# Designing a minibinder for an FCD domain-containing protein

The target was an FCD domain-containing protein from Micrococcaceae.

Target sequence: MLQISRGTLREALRQLEQEGLLSPGPRGRLSVRHLDAKEIRDIYSVRAALESLAARTLCELPDRQPVIGSLRAAIEAMAAAEKSSLEERIESDLEFHRTMCRLTGNETLLHSWESLEGSIRMSIMFAGRDKGVKNMSVDRHHDIVAAIETGDASLARKTIREHMDSAAETLIS

Starting binder: SEDKEEEIIKIIKGLVKAALQILRYKKLLEELDEDDDEAKKAIIKAIIEPLKKTLRKLVYKLVDLDPDFEIDFDED

Modelled complex:
């Protein structure tokens, strides 16, 4: 079928597994990675911790306006993607949260968030188009940016936690 | 259907090809010293990123066609 050696195929399967998008099954099977409710809750709880740290960090900046501008631009990209494919909607949603982490300048935070990216993507993808759309609301992302703009780290952390809890509940329901 | 199965096989071939190219470039990156040529490391990383995007696009297509997809390579 693929006309490659078994050793080469095993290497390719290991790389696909490392990307977090596919799972090797027993005895060389390849399947789409499914996440159960516990895995989704766990991923989103870690996500909440990382993104709360990001939002707190941005609240503490002496001049938040350049960061606010960048986050608003990411929301505009999400709004533009609302009538697009599920892929484009998911990738724009991920880019908002990645941008928030990146703007902290904390490379360890960004890399930790990026290690979850494949699992986040798959959690939304498997929820189906309807649940995925609800998960990626533009209005809820404006709430995050508004909280950061106030400079109130406690409000920003609370807003992020509510965002993540709501997202996980939507995906699990 | 035969058309759906043929499209899935095409996607799997694309996934395997992109995965192997990523492995090739990751091996080249590993062969560089930590303090070696930073510009060369950046170029290799820039080549890898589009390959990862290709993997993602193919997985999106696969999930759309067959969300319960499984294939056994041991018998092929």
């Amino acid at each position: 079928m693929l006309q490659i050696s078994r050793g080469t195929l095993r290497e390719a399967l290991r790389q696909l597994e490392q990307e977090g998008l596919l799972s090797p099954g027993p005895r060389g099977r390849l399947s789409v990675r499914h996440l159960d409710a516990k895995e989704i809750r766990d991923i989103y709880s870690v996500r909440a911790a990382l993104e709360s740290l990001a939002a707190r960090t941005l609240c503490e900046l002496p001049d938040r306006q350049p960061v606010i501008g960048s986050l608003r631009a990411a929301i505009e990209a999400m709004a533009a993607a609302e009538k697009s494919s599920l892929e484009e909607r998911i990738e724009s949603d991920l880019e908002f949260h990645r941008t928030m982490c990146r703007l902290t300048g904390n490379e360890t935070l960004l890399h930790s968030w990026e290690s979850l990216e494949g699992s986040i993507r798959m959690s939304i993808m498997f929820a189906g188009r309807d649940k995925g759309v609800k998960n990626m609301s533009v209005d809820r992302h404006h709430d995050i940016v508004a909280a950061i703009e106030t400079g109130d780290a406690s409000l920003a952390r609370k807003t992020i936690r509510e965002h993540m809890d709501s997202a996980a509940e939507t995906l699990i329901s | 259907s035969e058309d759906k199965e043929e499209e899935i096989i095409k996607i799997i071939k694309g996934l395997v090809k992109a995965a192997l190219q990523i492995l090739r470039y990751k091996k080249l990156l590993e062969e560089l010293d930590e303090d070696d040529d930073e510009a060369k490391k950046a170029i290799i990383k820039a080549i890898i990123e589009p390959l990862k995007k290709t993997l993602r696009k193919l997985v999106y297509k696969l999930v759309d066609l067959d969300p319960d997809f499984e294939i056994d390579f041991d018998e092929d």

All structures and binding effects described here were predicted by computer rather than measured in a lab.

## The binder's tail and its charged helix contacts

Once L62T/D74S was introduced, the starting design became a weaker predicted binder. L62, in the binder's second helix, had rested against target V32, while D74, in the tail beyond that helix, only grazed target R27 and G28. The mutant could not be placed reliably on the target. Trading leucine for a smaller, polar threonine may have cost hydrophobic contact, but neither mutation was tested alone.

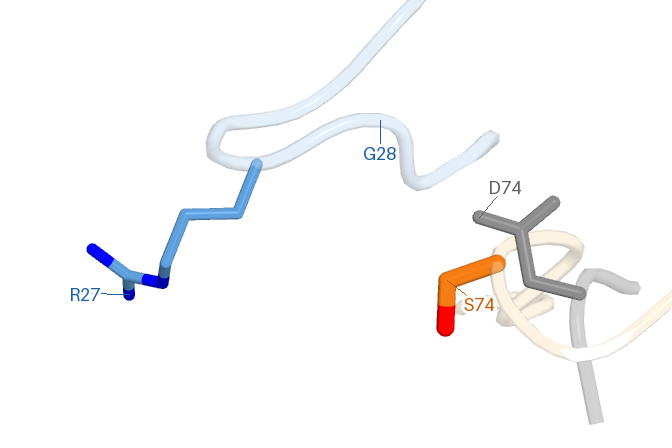
D74S near target R27 and G28, with the old side chain in gray, the new one in orange and target residues in blue. Only one of the repeated predictions is pictured each time, with dashes for its possible hydrogen bonds; the text goes by what most predictions agree on, which may be fewer bonds.

K26R/K57E also left the binder weaker in the prediction. K26 in the first helix had formed a salt bridge with target E19, and K57 in the second with target E87. No dependable pose emerged. Arginine preserves the positive charge, so the likelier culprit was K57E, which would set one acid against another.

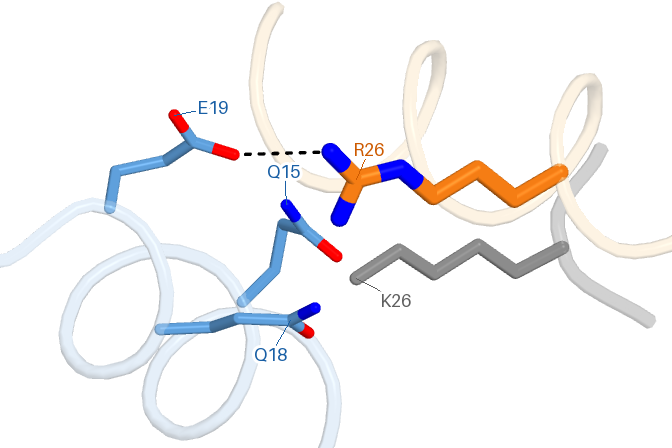
K26R alongside target Q15, Q18 and E19.

Adding F69W was expected to make no real difference to binding. In the tail loop, F69 had touched target V32 and shared a backbone hydrogen bond with it. Tryptophan spread across target L30, S31 and V32 but lost that bond, possibly an even trade. The starting design remained the incumbent.

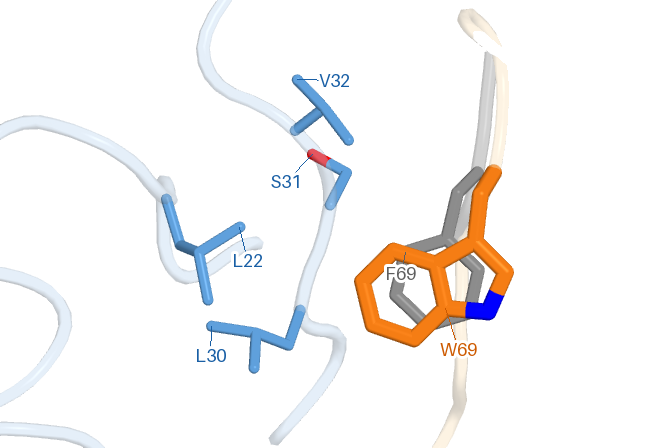
F69W with target L22, L30, S31 and V32.

## The faces of the two helices

Scoring V16A/R56Q/Y60F/F73I suggested poorer binding, and the mutant had no trustworthy pose. Binder V16 had only skimmed the target's N-terminal region, and R56 had lain against target L21 and R121. Y60F removed the hydroxyl available for hydrogen bonding to target E91, while F73I took an aromatic ring away from target L2, L9, L13 and L30. Lost packing was a plausible cause, though the blame could not be assigned.

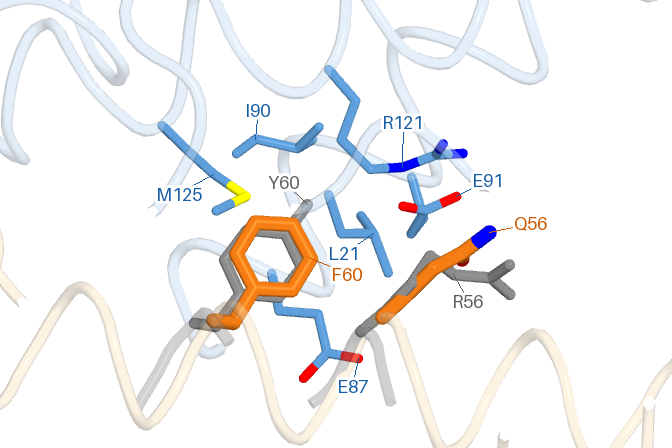
Y60F and R56Q among target L21, E87, I90, E91, R121 and M125.

With I22L/V59M in place, the design became a tighter binder in the model. In the first helix, position 22 shifted its contact from target Q15 to E19. In the second, methionine kept valine's contact with target L21 but not with target L22. Elsewhere, binder V16 settled against target I4 and A12, and binder F73 reached target R10, while some packing on target L16 disappeared. These mixed changes did not clearly explain the gain, but the mutant became the incumbent.

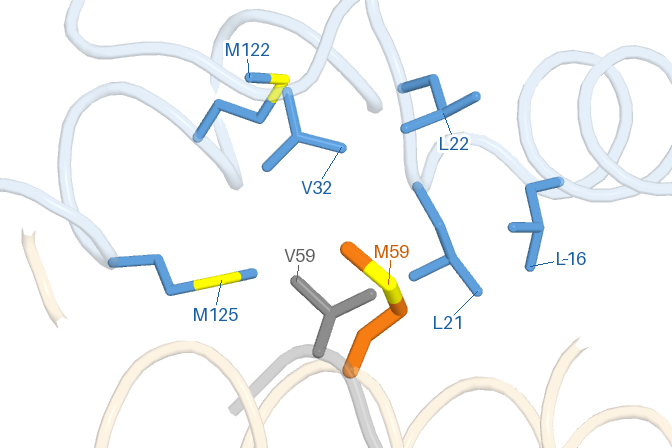
V59M amid target L16, L21, L22, V32, M122 and M125.

L15G/L23K/K26S/D74N left the binder far weaker by prediction, with no credible bound structure. It removed the charges behind the salt bridges from binder K26 to target E19 and from binder D74 to target R29, the latter present in the new incumbent. It also replaced first-helix leucines near target L16 and Q15. Glycine tends to destabilize helices, so the fold may have suffered along with the contacts.

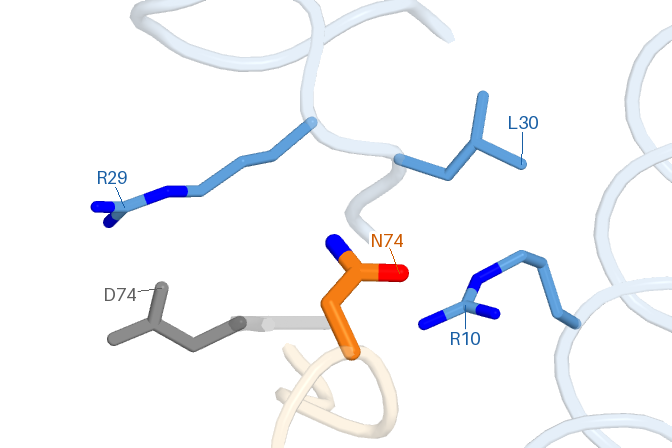
D74N, laid onto the earlier design's pose, near target R10, R29 and L30.

Adding K52R/R56F/V63W/E70S was predicted to tighten binding. In the second helix, R52 turned a simple contact with target E19 into a salt bridge. Binder R56 had paired with target E91 but sat close to the like-charged target R121. Phenylalanine instead lay against target E87, I90, R121 and M125, plausibly replacing repulsion with nonpolar packing.

Binder W63 added target V32 to the M125 and F126 that valine had touched. In the tail's strand, S70 left target R33 to touch S31 and hydrogen-bond with R29. All four mutations were carried forward, with no way to divide the credit. The gain came even though binder Y60 lost its hydrogen bond to target E91.

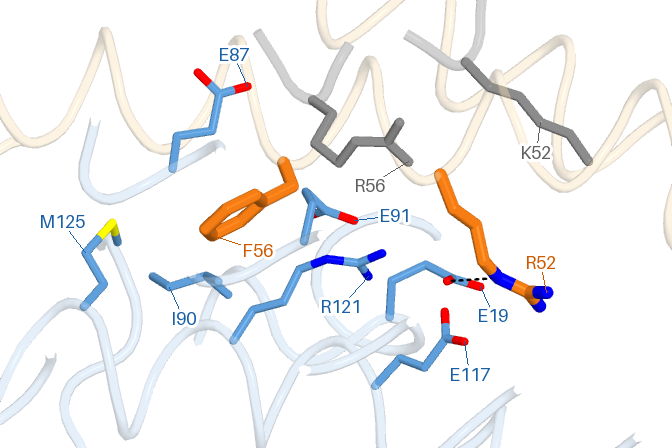
R56F and K52R with target E19, E87, I90, E91, E117, R121 and M125.

## The second helix and its adjoining loop

Scoring Y60V/F69W pointed to better binding, and both mutations were kept. Valine gave up tyrosine's contact with target L86 but retained E87 and M125, so a large ring seemed unnecessary there. Binder W69 lay against target L22 and V32, this time with the backbone hydrogen bond to V32 intact. Since F69W alone had been neutral earlier, the gain could have come from valine, from tryptophan's new surroundings, or from both.

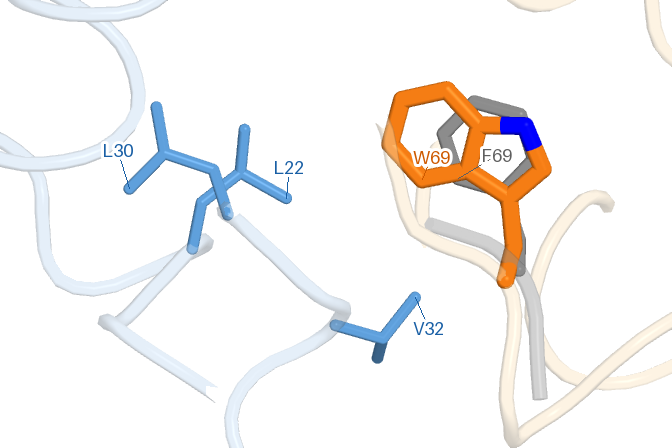
F69W beside target L22, L30 and V32.

Once D68Y was introduced, the computed binding tightened again, giving a new incumbent. The loop's aspartate had hardly reached target H34, whereas tyrosine rested against it. An aromatic ring offers histidine a broad surface, which probably explained the benefit of this single mutation.

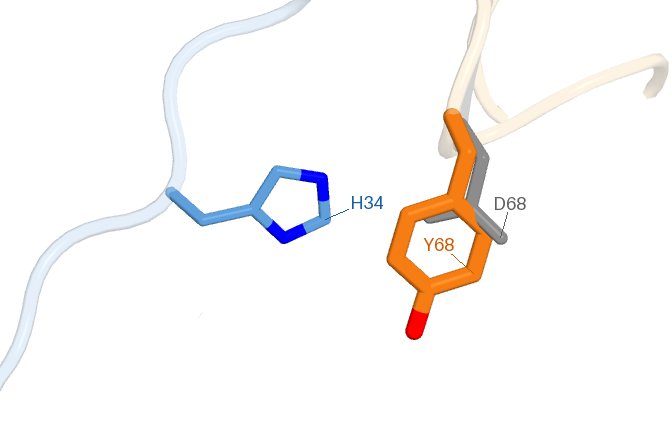
D68Y next to target H34.

## Along the target's N-terminal helix

A19M/K53R left the design a far weaker predicted binder. Position 53 touched target E91 as either lysine or arginine. In the first helix, A19 had fitted against target A12, Q15 and L16, and methionine extended to E19 as well. However, binder L22 lost target E19, binder L55 lost target L16, and the salt bridge from binder K45 to target E107 broke. The bulkier methionine may have wedged the partners apart, though K53R could not be cleared.

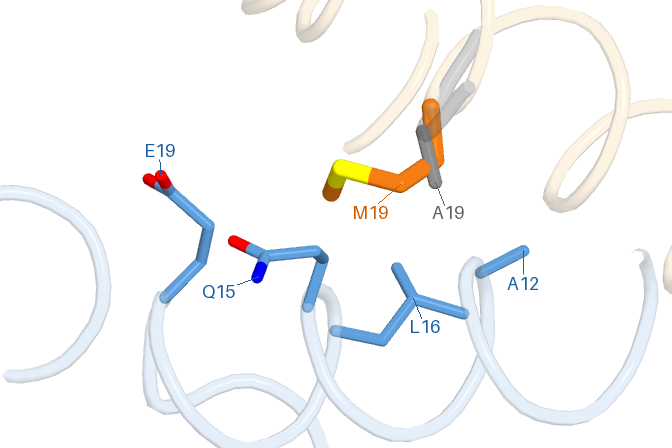
A19M facing target A12, Q15, L16 and E19.

Adding L23Y/D76E was expected to leave binding about the same, and the incumbent stayed. Tyrosine kept leucine's contact with target Q15 but lost E11. At the binder's C-terminus, D76 had no steady partner, and glutamate only brushed target R10. Neither change appeared to offer much new interface.

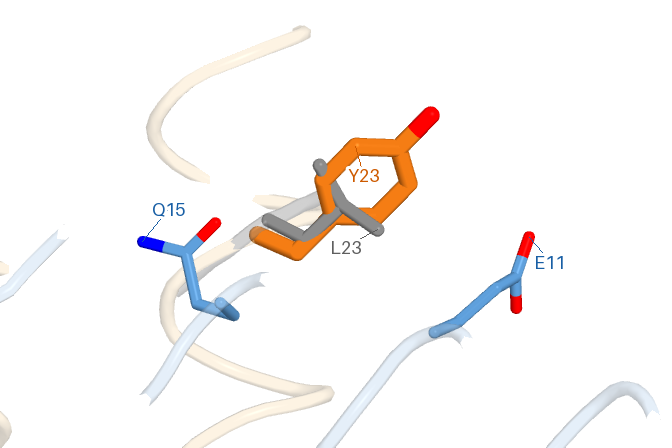
L23Y near target E11 and Q15.

Scoring V16I suggested unchanged binding. The larger first-helix side chain kept target I4 and A12 and added L9, while binder K13 picked up target M1. The extra contact brought no clear predicted benefit, so valine was retained.

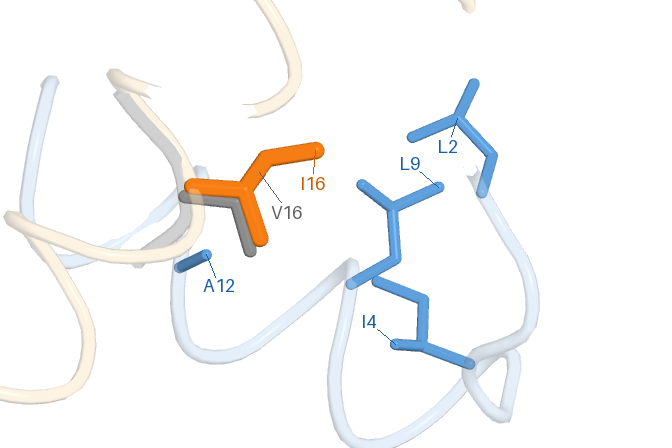
V16I among target L2, I4, L9 and A12.

## Around the edges of the interface

Once W63V restored the original valine, the design became a tighter binder in the model. By this stage, the tryptophan near the end of the second helix touched only target F126. Valine met target M125, F126 and R129, and binder M59 regained target M122, although binder V16 lost target I4. The smaller side chain probably let the helix seat more closely. The reversion was kept, showing why a mutation adopted within a group is worth retesting alone.

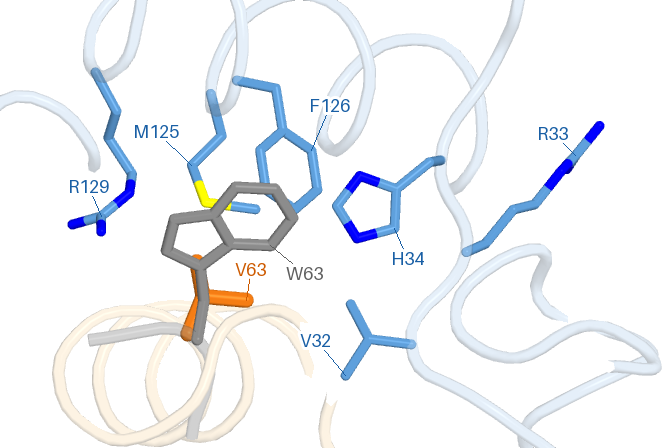
W63V with target V32, R33, H34, M125, F126 and R129.

L23I left the design an equally good binder by prediction and was not adopted. Isoleucine touched target E11 and Q15 just as leucine had, though binder L20 lost its contact with E11. Together with the tyrosine mutant, this suggested that position 23 tolerated different hydrophobic shapes.

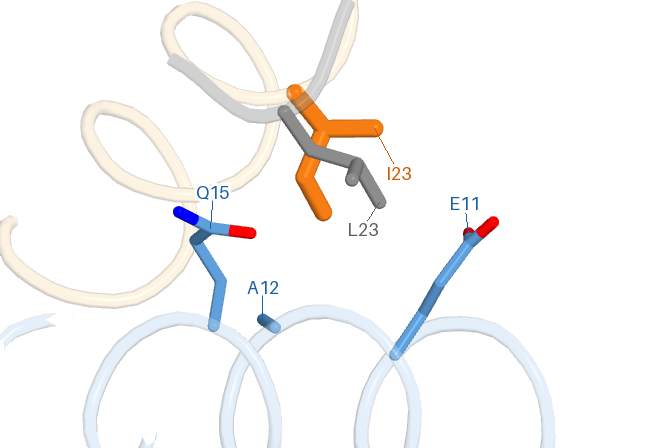
L23I beside target E11, A12 and Q15.

Adding K45E/F73P was predicted to weaken binding. In the second helix, the charge reversal exchanged a salt bridge with target E107 for a hydrogen bond to target H111. In the tail, F73 had nestled against target R10, L13, R14 and L30, where proline made only glancing contact. Binder D74 gained a salt bridge with target R10, but binder D72 lost its bridge to target R29, and binder M59 slipped off target M122. Either mutation could have caused the decline, and both were dropped.

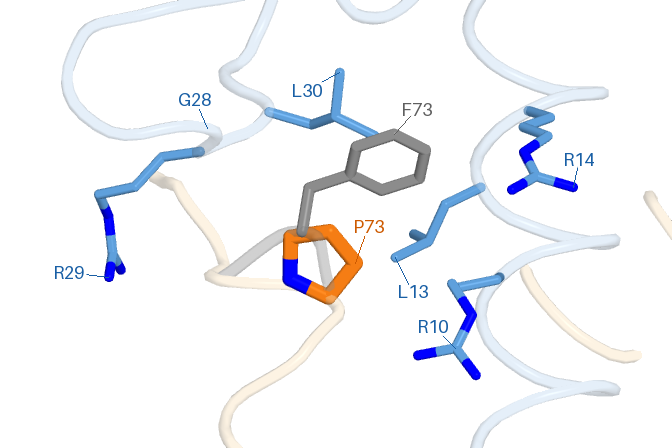
F73P among target R10, L13, R14, G28, R29 and L30.

## The whole interface

The best design was the incumbent established by W63V. It carried I22L/K52R/R56F/V59M/Y60V/D68Y/F69W/E70S and was predicted to bind far better than the start, with a confidently modelled interface.

Final binder: SEDKEEEIIKIIKGLVKAALQLLRYKKLLEELDEDDDEAKKAIIKAIIEPLRKTLFKLMVKLVDLDPYWSIDFDED

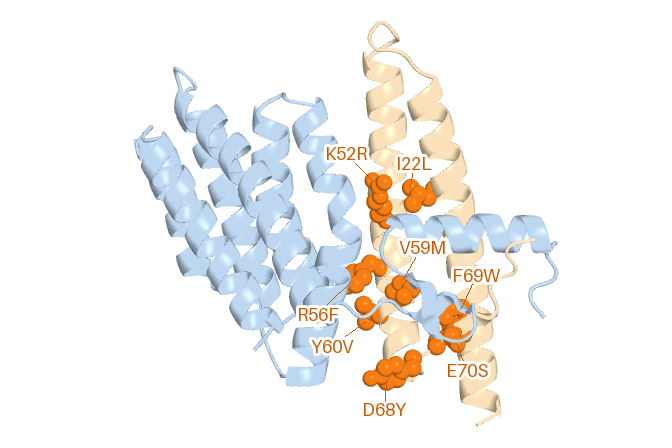
The final complex, with the target in pale blue, the binder in pale orange and side chains that differ from the start as orange spheres.

The predictions favored a closely fitting hydrophobic face on both binder helices. On the first, that meant a small alanine at 19 against target A12, Q15 and L16, surrounded by aliphatic residues, with some latitude at 16 and 23. On the second, it meant phenylalanine at 56 against target I90, R121, M122 and M125, methionine at 59 near target L21, and compact valines at 60 and 63. Around this core, the favored design matched charges: binder K26 and R52 with target E19, binder K45 with target E107, and binder D64 with target R129.

In the tail, the predictions favored backbone hydrogen bonds from binder positions 69 and 71 to target V32 and L30. Aromatic residues flanked this pairing, with binder Y68 on target H34, binder W69 on target L22 and V32, and binder F73 on target L13 and L30.

The changes to avoid were extra bulk at binder positions 19 and 63, glycine at 15, a small polar residue at 62, loss of the ring at 73, and removal or reversal of the positive charges at 26, 45 and 57. Only the benefits of tyrosine at 68 and of valine over tryptophan at 63 were isolated by single mutations, so the other preferences remained inferences from grouped changes and modelled contacts.